Side-chain substitutions in an antibody Fv against a FabA/FabZ dehydratase

The target is a beta-hydroxyacyl-(acyl-carrier-protein) dehydratase, FabA/FabZ, from Pseudomonadota.

Target sequence: MADFHWIVPNDHPAFAGHFPGKPIVPGVVLLDRAILFAEQLLGQPNLAWQVGNAKFFSPVGPAENLIFALEAKASGSIAFTVRTADRDVASGSLKPPTP

Starting Fv, with VH and VL each numbered sequentially: VH: EVQLVESGGGLVQPGGSLRLSCAASGFTLSNNLMNWVRQAPGKGLEWVGEINYKRTSGTTHYAESVKGRFTISRDDSKNSLYLQMNSLKTEDTAVYYCARLAAGYGDYSGSGKNYKPWGQGTTVTVSS VL: DIVMTQTPLSLSVTPGQPASISCKSSQSVNEDDDFTYLNWVLQKPGQSPQRLIYEVSKRSSGVPDRFSGSGSGTDFTLKISRVEAEDVGVYYCMQQVDLITFGQGTKLEIK

This is the structural model for those sequences.
Amino acid sequence: MADFHWIVPNDHPAFAGHFPGKPIVPGVVLLDRAILFAEQLLGQPNLAWQVGNAKFFSPVGPAENLIFALEAKASGSIAFTVRTADRDVASGSLKPPTP
Amino acid sequence: EVQLVESGGGLVQPGGSLRLSCAASGFTLSNNLMNWVRQAPGKGLEWVGEINYKRTSGTTHYAESVKGRFTISRDDSKNSLYLQMNSLKTEDTAVYYCARLAAGYGDYSGSGKNYKPWGQGTTVTVSS
Amino acid sequence: DIVMTQTPLSLSVTPGQPASISCKSSQSVNEDDDFTYLNWVLQKPGQSPQRLIYEVSKRSSGVPDRFSGSGSGTDFTLKISRVEAEDVGVYYCMQQVDLITFGQGTKLEIK
């Protein structure tokens, strides 16, 4: 289990279109961040990841402190959860390419 | 060239201890989930245990048959994996392989040509 | 632990004839319902094991297309459409969903 912290930028580019007057982090931004942390965990950038079993439990906005918890399984897949200090945000799995 | 080379096998009496080594080259061992697998004479493959890579704090798991007696560790400075075997029994007699079995680790080329998941093995004989 | 059971444990096959090996798991080997980590491993005489099939049906690099894997849930099959002399060895199924476990192995010999 490895934890990664990300504070959502107040001016994240996705907020202009998602949504005017109520900025919410799109699910794909959370997945991209989970992938970035998974690549950091493996020490390898730019892998062709497959996303599995992604679930989104609550919205998050600017300035929230997110905790990404990643666990590598025997298969090489990485399970991740995303939470704030007091609520669950997302979960899923990431499959790296098979050599 | 990717290689895994096991060493440290030998003859030992029941109740004894032995430490196996696995030297890795061509990839960074600490960036990989590594396994020990054994094969008793004339028998099939049996998973022994795993060590997760350095950035997950190197969590270990073991087969029930060896739990409490065997310990997996690694030395990043030597790019080497170890199996410490204590309280050895005659049923621990086997060829021991180190193996890189999980997808998506280490010096990933995308071609598969440098993917060699198994070493050549080292023989442990537990006998009086 | 997920128990992997292979049948048969031994095959003797005339060159050019097909062979089929069954592997049954004690519980599903689907990881999070999206990925199935069922592999086939071959150990040729005097050699270390090598991966033959991964993710049920995907052939590793250099594996001839006479080898095919299939199955789902708990029931999996490895088929060799035409056995050749170089196919001699012991075949293992292997799961990687809950740690790692192997089947007992199936020894393939040429008549």

All structures and binding effects described here are predicted by computation, and none has been measured.

The first candidate carries VL Y37W, and predicted binding is improved. In CDR-L1, the tyrosine lies against target S75 and K95 and forms a hydrogen bond with S77. Tryptophan gives up that bond but rests against all of these residues, suggesting that broad coverage is worth more here than the hydroxyl. VH Y105 also shifts from target L42 to P99. This candidate becomes the working design.

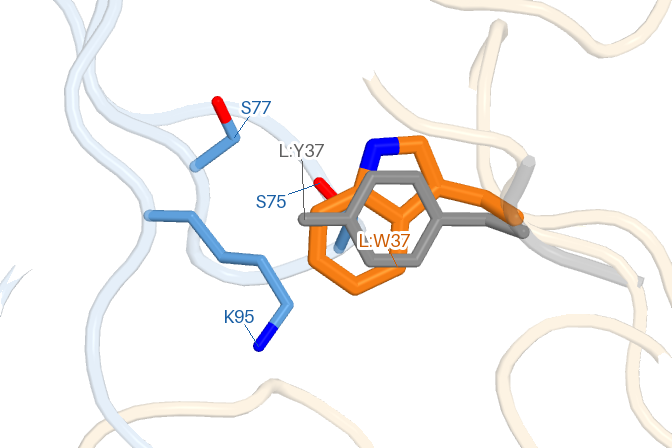
VL Y37W beside target S75, S77 and K95, with the old side chain gray, the new one orange and target residues blue. In every panel, a dashed line is a polar contact in that particular model; a bond that most other predictions lack is treated as absent in the text.

VH A102D, in CDR-H3, is predicted to destabilize the complex severely. The alanine only grazes target A74, S75 and G76, and with aspartate the Fv cannot be placed reliably. This small, uncharged stretch of the target probably offers little to compensate a carboxylate for the water it must shed.

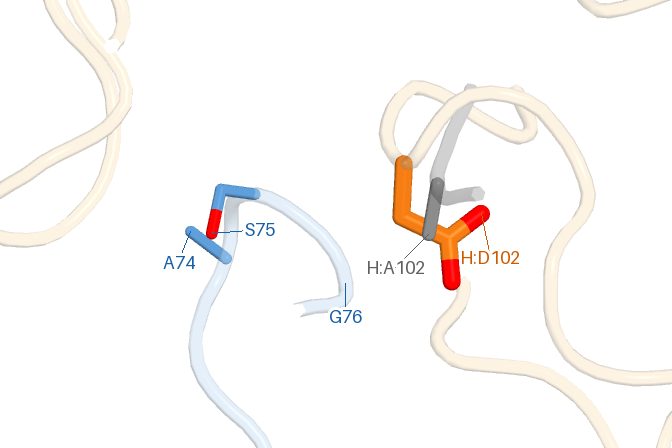
VH A102D with target A74, S75 and G76.

With VH N52D, predicted affinity is lower. The CDR-H2 asparagine forms a hydrogen bond with the backbone of target A72, whereas aspartate makes only glancing contact. The side chains are nearly the same shape, so the likely difference is that an amide can donate a hydrogen bond and a carboxylate cannot.

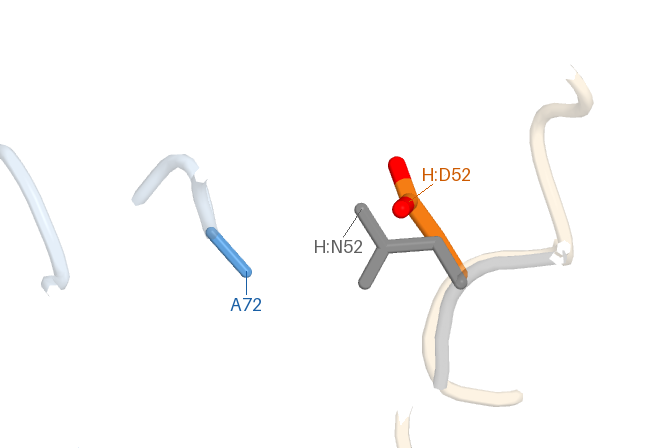
VH N52D next to target A72.

The candidate bearing VH R55Y underperforms in silico by a wide margin. This CDR-H2 arginine lies along target Q40 and L41 and hydrogen-bonds to the Q40 backbone. The tyrosine variant yields no dependable model of the complex. A rigid ring may be a poor replacement for a long, flexible side chain at the end of this target helix.

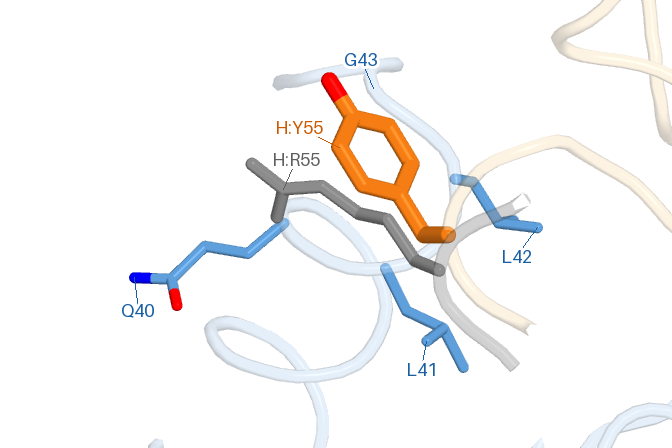
VH R55Y near target Q40, L41, L42 and G43.

VL F35W is predicted to stabilize the complex. Phenylalanine at this CDR-L1 position covers target Q50, G52 and K95. Tryptophan keeps those contacts, extends over V51, S93 and L94, and adds a hydrogen bond to Q50. The indole appears to suit these strands because it combines a wide face with a hydrogen-bond donor. Nearby, VL D32 gains a hydrogen bond to target N53. The substitution joins VL Y37W in the working design.

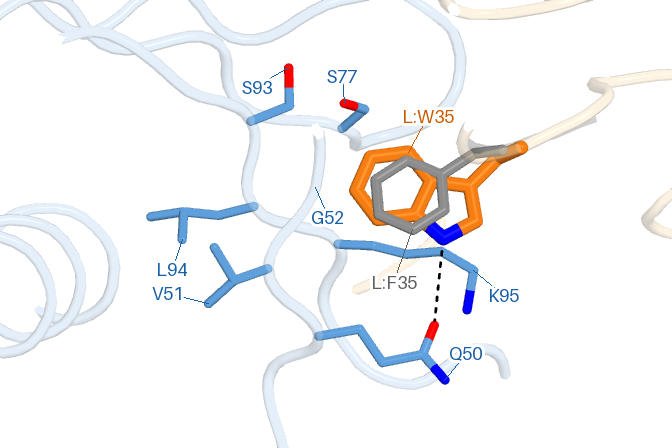
VL F35W among target Q50, V51, G52, S93, L94 and K95.

On this new background, VH R55Y is tried again, and predicted binding is reduced. Here the arginine leans on target F4 and L41. Tyrosine retains only L41, and VH A103 loses its contact with target T98. The arginine has no bond to Q40 in this model, so that bond alone seems insufficient to explain the preference.

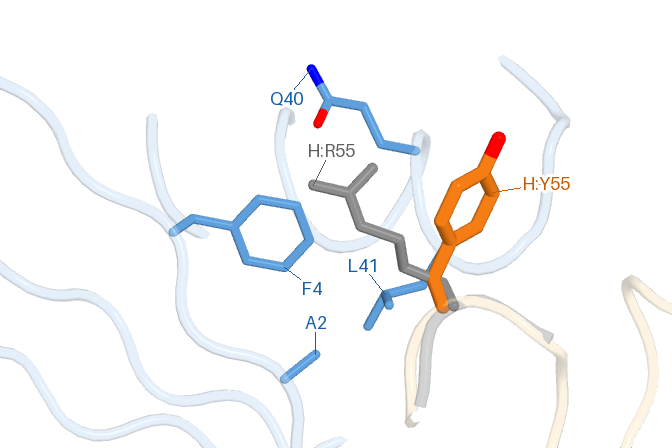
VH R55Y with target A2, F4, Q40 and L41.

In CDR-H3, VH Y105L is predicted to be harmful. The tyrosine rests against target P99 while its backbone forms a hydrogen bond with Q44. Leucine has neither interaction and settles against target L42 and P96 instead. These nonpolar partners are chemically reasonable for leucine, but apparently do not repay what is lost.

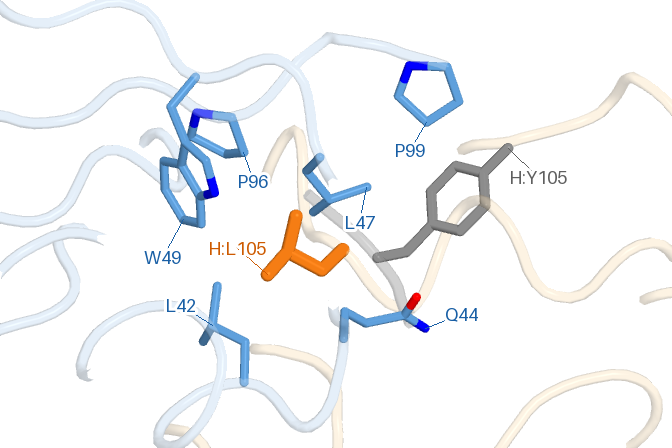
VH Y105L amid target L42, Q44, P96 and P99.

Predicted affinity is much lower with VH A103R. The alanine, also in CDR-H3, makes a main-chain hydrogen bond with the backbone of target S75 and touches T98. Arginine preserves both interactions but brings its positive charge close to target K95. Repulsion plausibly contributes, as may the difficulty of fitting a long side chain where a methyl group sits.

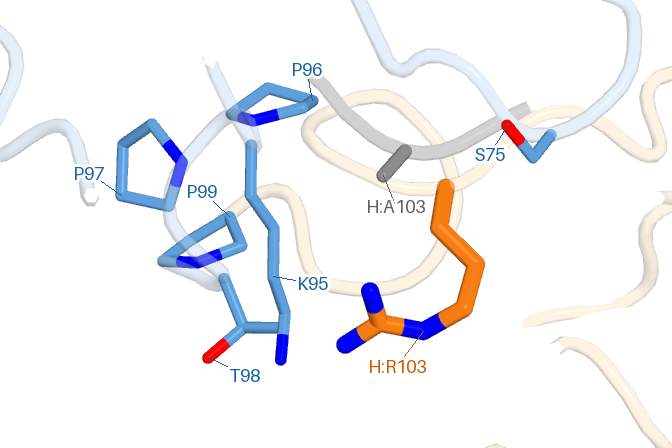
VH A103R beside target S75, K95 and T98.

VH Y105W underperforms the working design in silico. Tryptophan abandons the tyrosine's contacts with target Q44 and P99, lies against L42, A72, G76 and I78, and hydrogen-bonds to the G76 backbone. The backbone of VH G106 takes over the bond to target Q44. As with leucine, the residue moves toward L42 and away from P99, which suggests that the location of its contacts matters more than their extent.

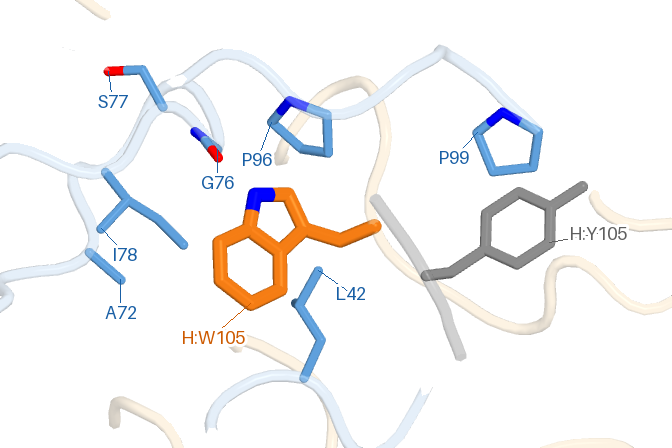
VH Y105W with target L42, A72, G76, I78 and P99.

With VL W35T, predicted binding is sharply reduced. The tryptophan spans target Q50 to G52 and S93 to K95, with a hydrogen bond to Q50, and the threonine variant has no trustworthy bound arrangement. Threonine can also donate a hydrogen bond, but is presumably far too short to bridge these strands as an aromatic ring does.

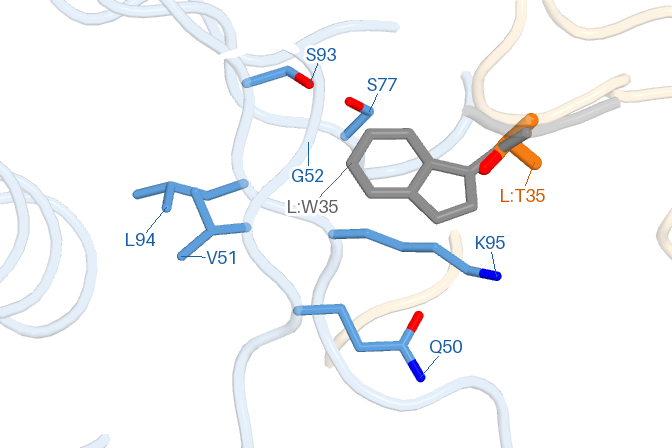
VL W35T against target Q50, V51, G52, S93, L94 and K95.

VH T56F, in CDR-H2, is predicted to destabilize the complex. Threonine only brushes target M1, A2 and L41. Phenylalanine reaches L41, E71, A72 and I78, and both its backbone and VH S57 form hydrogen bonds with the backbone of target M1. Against these gains, VH A103 loses its contact with target T98. The contacts do not readily explain the result.

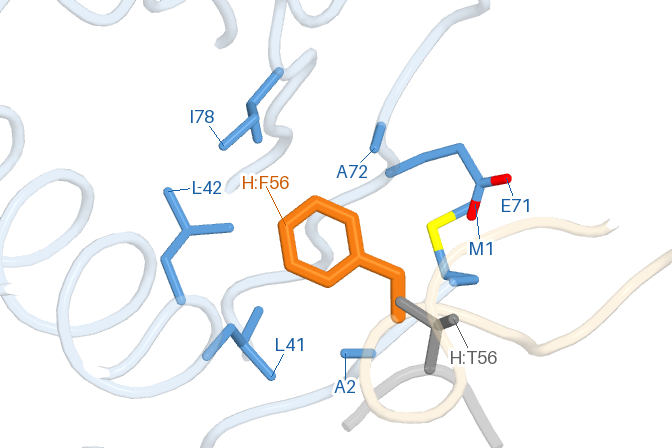
VH T56F among target M1, A2, L41, E71, A72 and I78.

The candidate with VH Y105R outperforms the working design in silico. Arginine loses the tyrosine's backbone hydrogen bond to target Q44 but, unlike leucine and tryptophan, stays against P99. That proline ends the modelled target chain, so a positive charge might be welcome near its terminal carboxylate. No salt bridge appears, however, and the reason for the gain remains uncertain. The working design now holds VH Y105R along with both VL tryptophans.

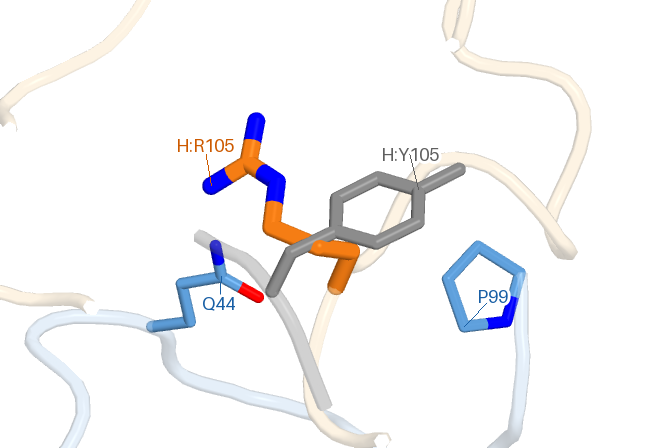
VH Y105R with target Q44 and P99.

In CDR-L3, VL L99D is predicted to be very harmful. Leucine and aspartate alike scarcely reach target A74, and VL Q96 even gains a backbone hydrogen bond with target S75, so direct contacts do not account for the loss. One possibility is the cost of placing a charge in a sheltered spot beside the target loop that VH A102 also faces.

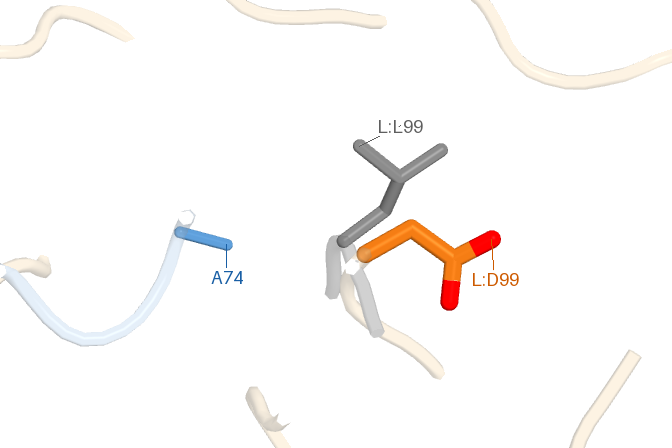
VL L99D near target A74.

At the neighboring position, VL I100L gives a far lower predicted affinity. Isoleucine makes only marginal contact with target A74, and the leucine variant cannot be positioned with confidence. So light a contact does not explain the effect. Moving the branch point of the side chain may disturb the shape of CDR-L3 or its packing within the Fv.

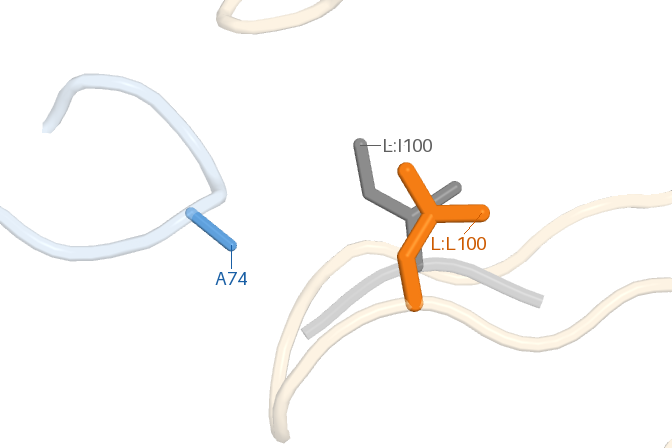
VL I100L near target A74.

Predicted binding is greatly reduced by VH A102Y. Where alanine skims target A74, S75 and G76, tyrosine leaves the complex without a reliable structure. Since a charged aspartate and a neutral aromatic ring both fare badly, the simplest inference is that there is little room here for anything beyond a methyl group.

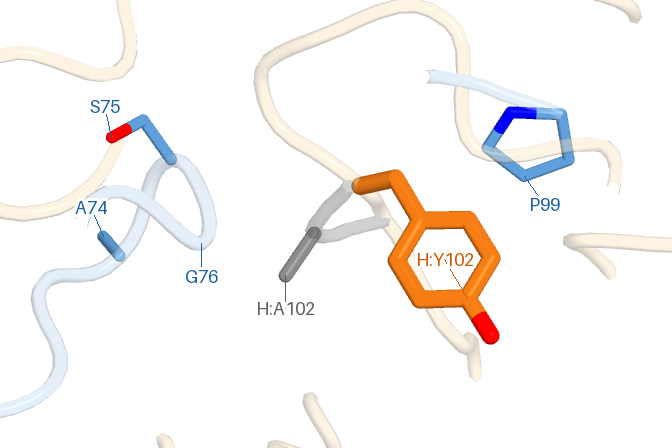
VH A102Y laid onto the earlier design's pose, with target A74, S75, G76 and P99.

VH R55Y, now in the presence of VH R105, is predicted to be harmful. Arginine touches target L41 and hydrogen-bonds to the Q40 backbone, while tyrosine lies against both residues without that bond. Arginine is thus preferred on each background tested, even though its modelled contacts vary, perhaps because its reach and flexibility let it adapt to the helix end.

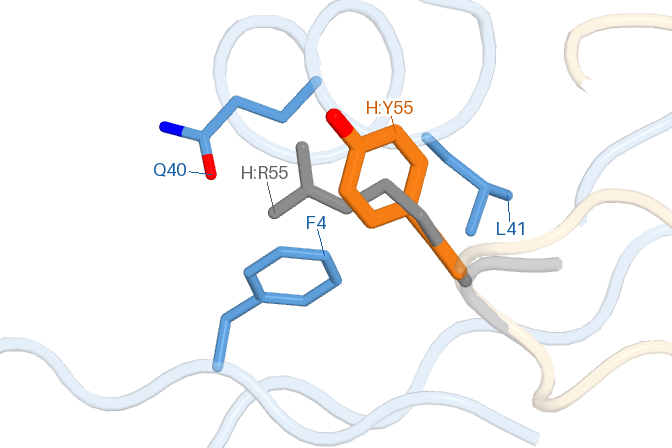
VH R55Y beside target F4, Q40 and L41.

The reversion VL W37Y underperforms heavily in silico. Both rings contact target S75 and K95, and the differences lie elsewhere. VL W35 loses its hydrogen bond to target Q50, and VL D32 loses its bond to target N53. The salt bridge with target K73 passes from VL E31 to VL D32, while VL E31 and VL Q96 gain hydrogen bonds to target S75. The larger ring may therefore help by holding the rest of CDR-L1 in a favorable arrangement.

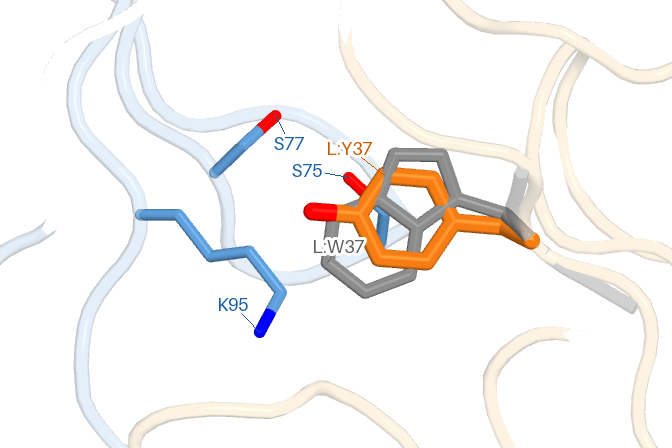
VL W37Y with target S75, S77 and K95.

VH A103H is predicted to destabilize the complex strongly. Histidine keeps the backbone hydrogen bond with target S75 but loses the alanine's contacts with P96 and T98. The hydrogen bonds from VH G104 to target P97 and from VL R51 to target P99 also disappear, as does the contact between VH N31 and target L42. Taken with the arginine result, this points to bulk as a shared problem, here apparently loosening the hold on the target's tail.

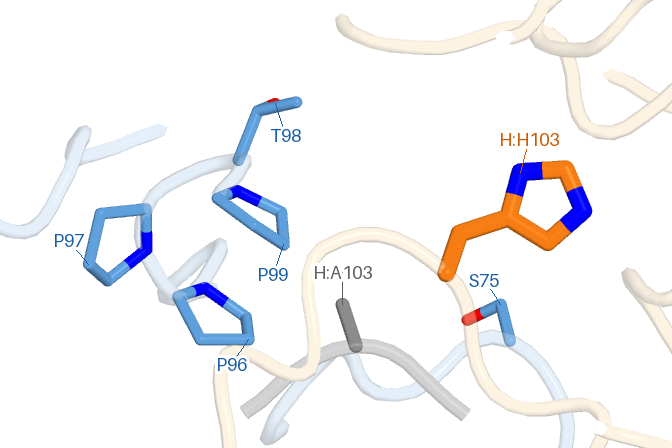
VH A103H alongside target S75, P96, P97, T98 and P99.

The best design of the series is VL F35W + VL Y37W + VH Y105R. Its predicted binding is greatly improved over the start, although its interface is modelled with only moderate confidence.

Final sequence: VH: EVQLVESGGGLVQPGGSLRLSCAASGFTLSNNLMNWVRQAPGKGLEWVGEINYKRTSGTTHYAESVKGRFTISRDDSKNSLYLQMNSLKTEDTAVYYCARLAAGRGDYSGSGKNYKPWGQGTTVTVSS VL: DIVMTQTPLSLSVTPGQPASISCKSSQSVNEDDDWTWLNWVLQKPGQSPQRLIYEVSKRSSGVPDRFSGSGSGTDFTLKISRVEAEDVGVYYCMQQVDLITFGQGTKLEIK

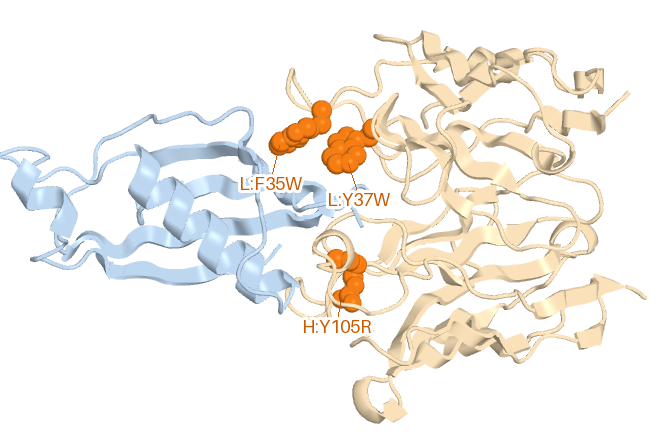
The whole final complex, with the target pale blue, the Fv pale orange and the side chains that differ from the start as orange spheres.

Against this target, the predictions favor large aromatic side chains in CDR-L1. Tryptophan at VL 35 covers the target strands bearing Q50 and K95, and tryptophan at VL 37 sits against target S75 and K95. Around them, VL E31 and VL E55 form salt bridges with target K73 and K95 respectively, though neither acidic residue is tested by substitution.

In CDR-H3, the predictions favor alanine at VH 102 and VH 103, where small size seems to let the backbone approach target S75 and the tail from P96 to P99. At VH 105 they favor arginine lying against target P99 over hydrophobic residues that turn toward L42. In CDR-H2 they favor the donors VH N52 and VH R55, which can reach the target backbone at A72 and Q40, and threonine over phenylalanine at VH 56.

The changes to avoid, on the same computed evidence, are added bulk or negative charge beside the target's A74 and S75 loop at VH 102, a large or positive residue at VH 103, and smaller replacements for the VL tryptophans. VL L99 and VL I100 are also best retained, since even residues that hardly meet the target can matter greatly to predicted affinity.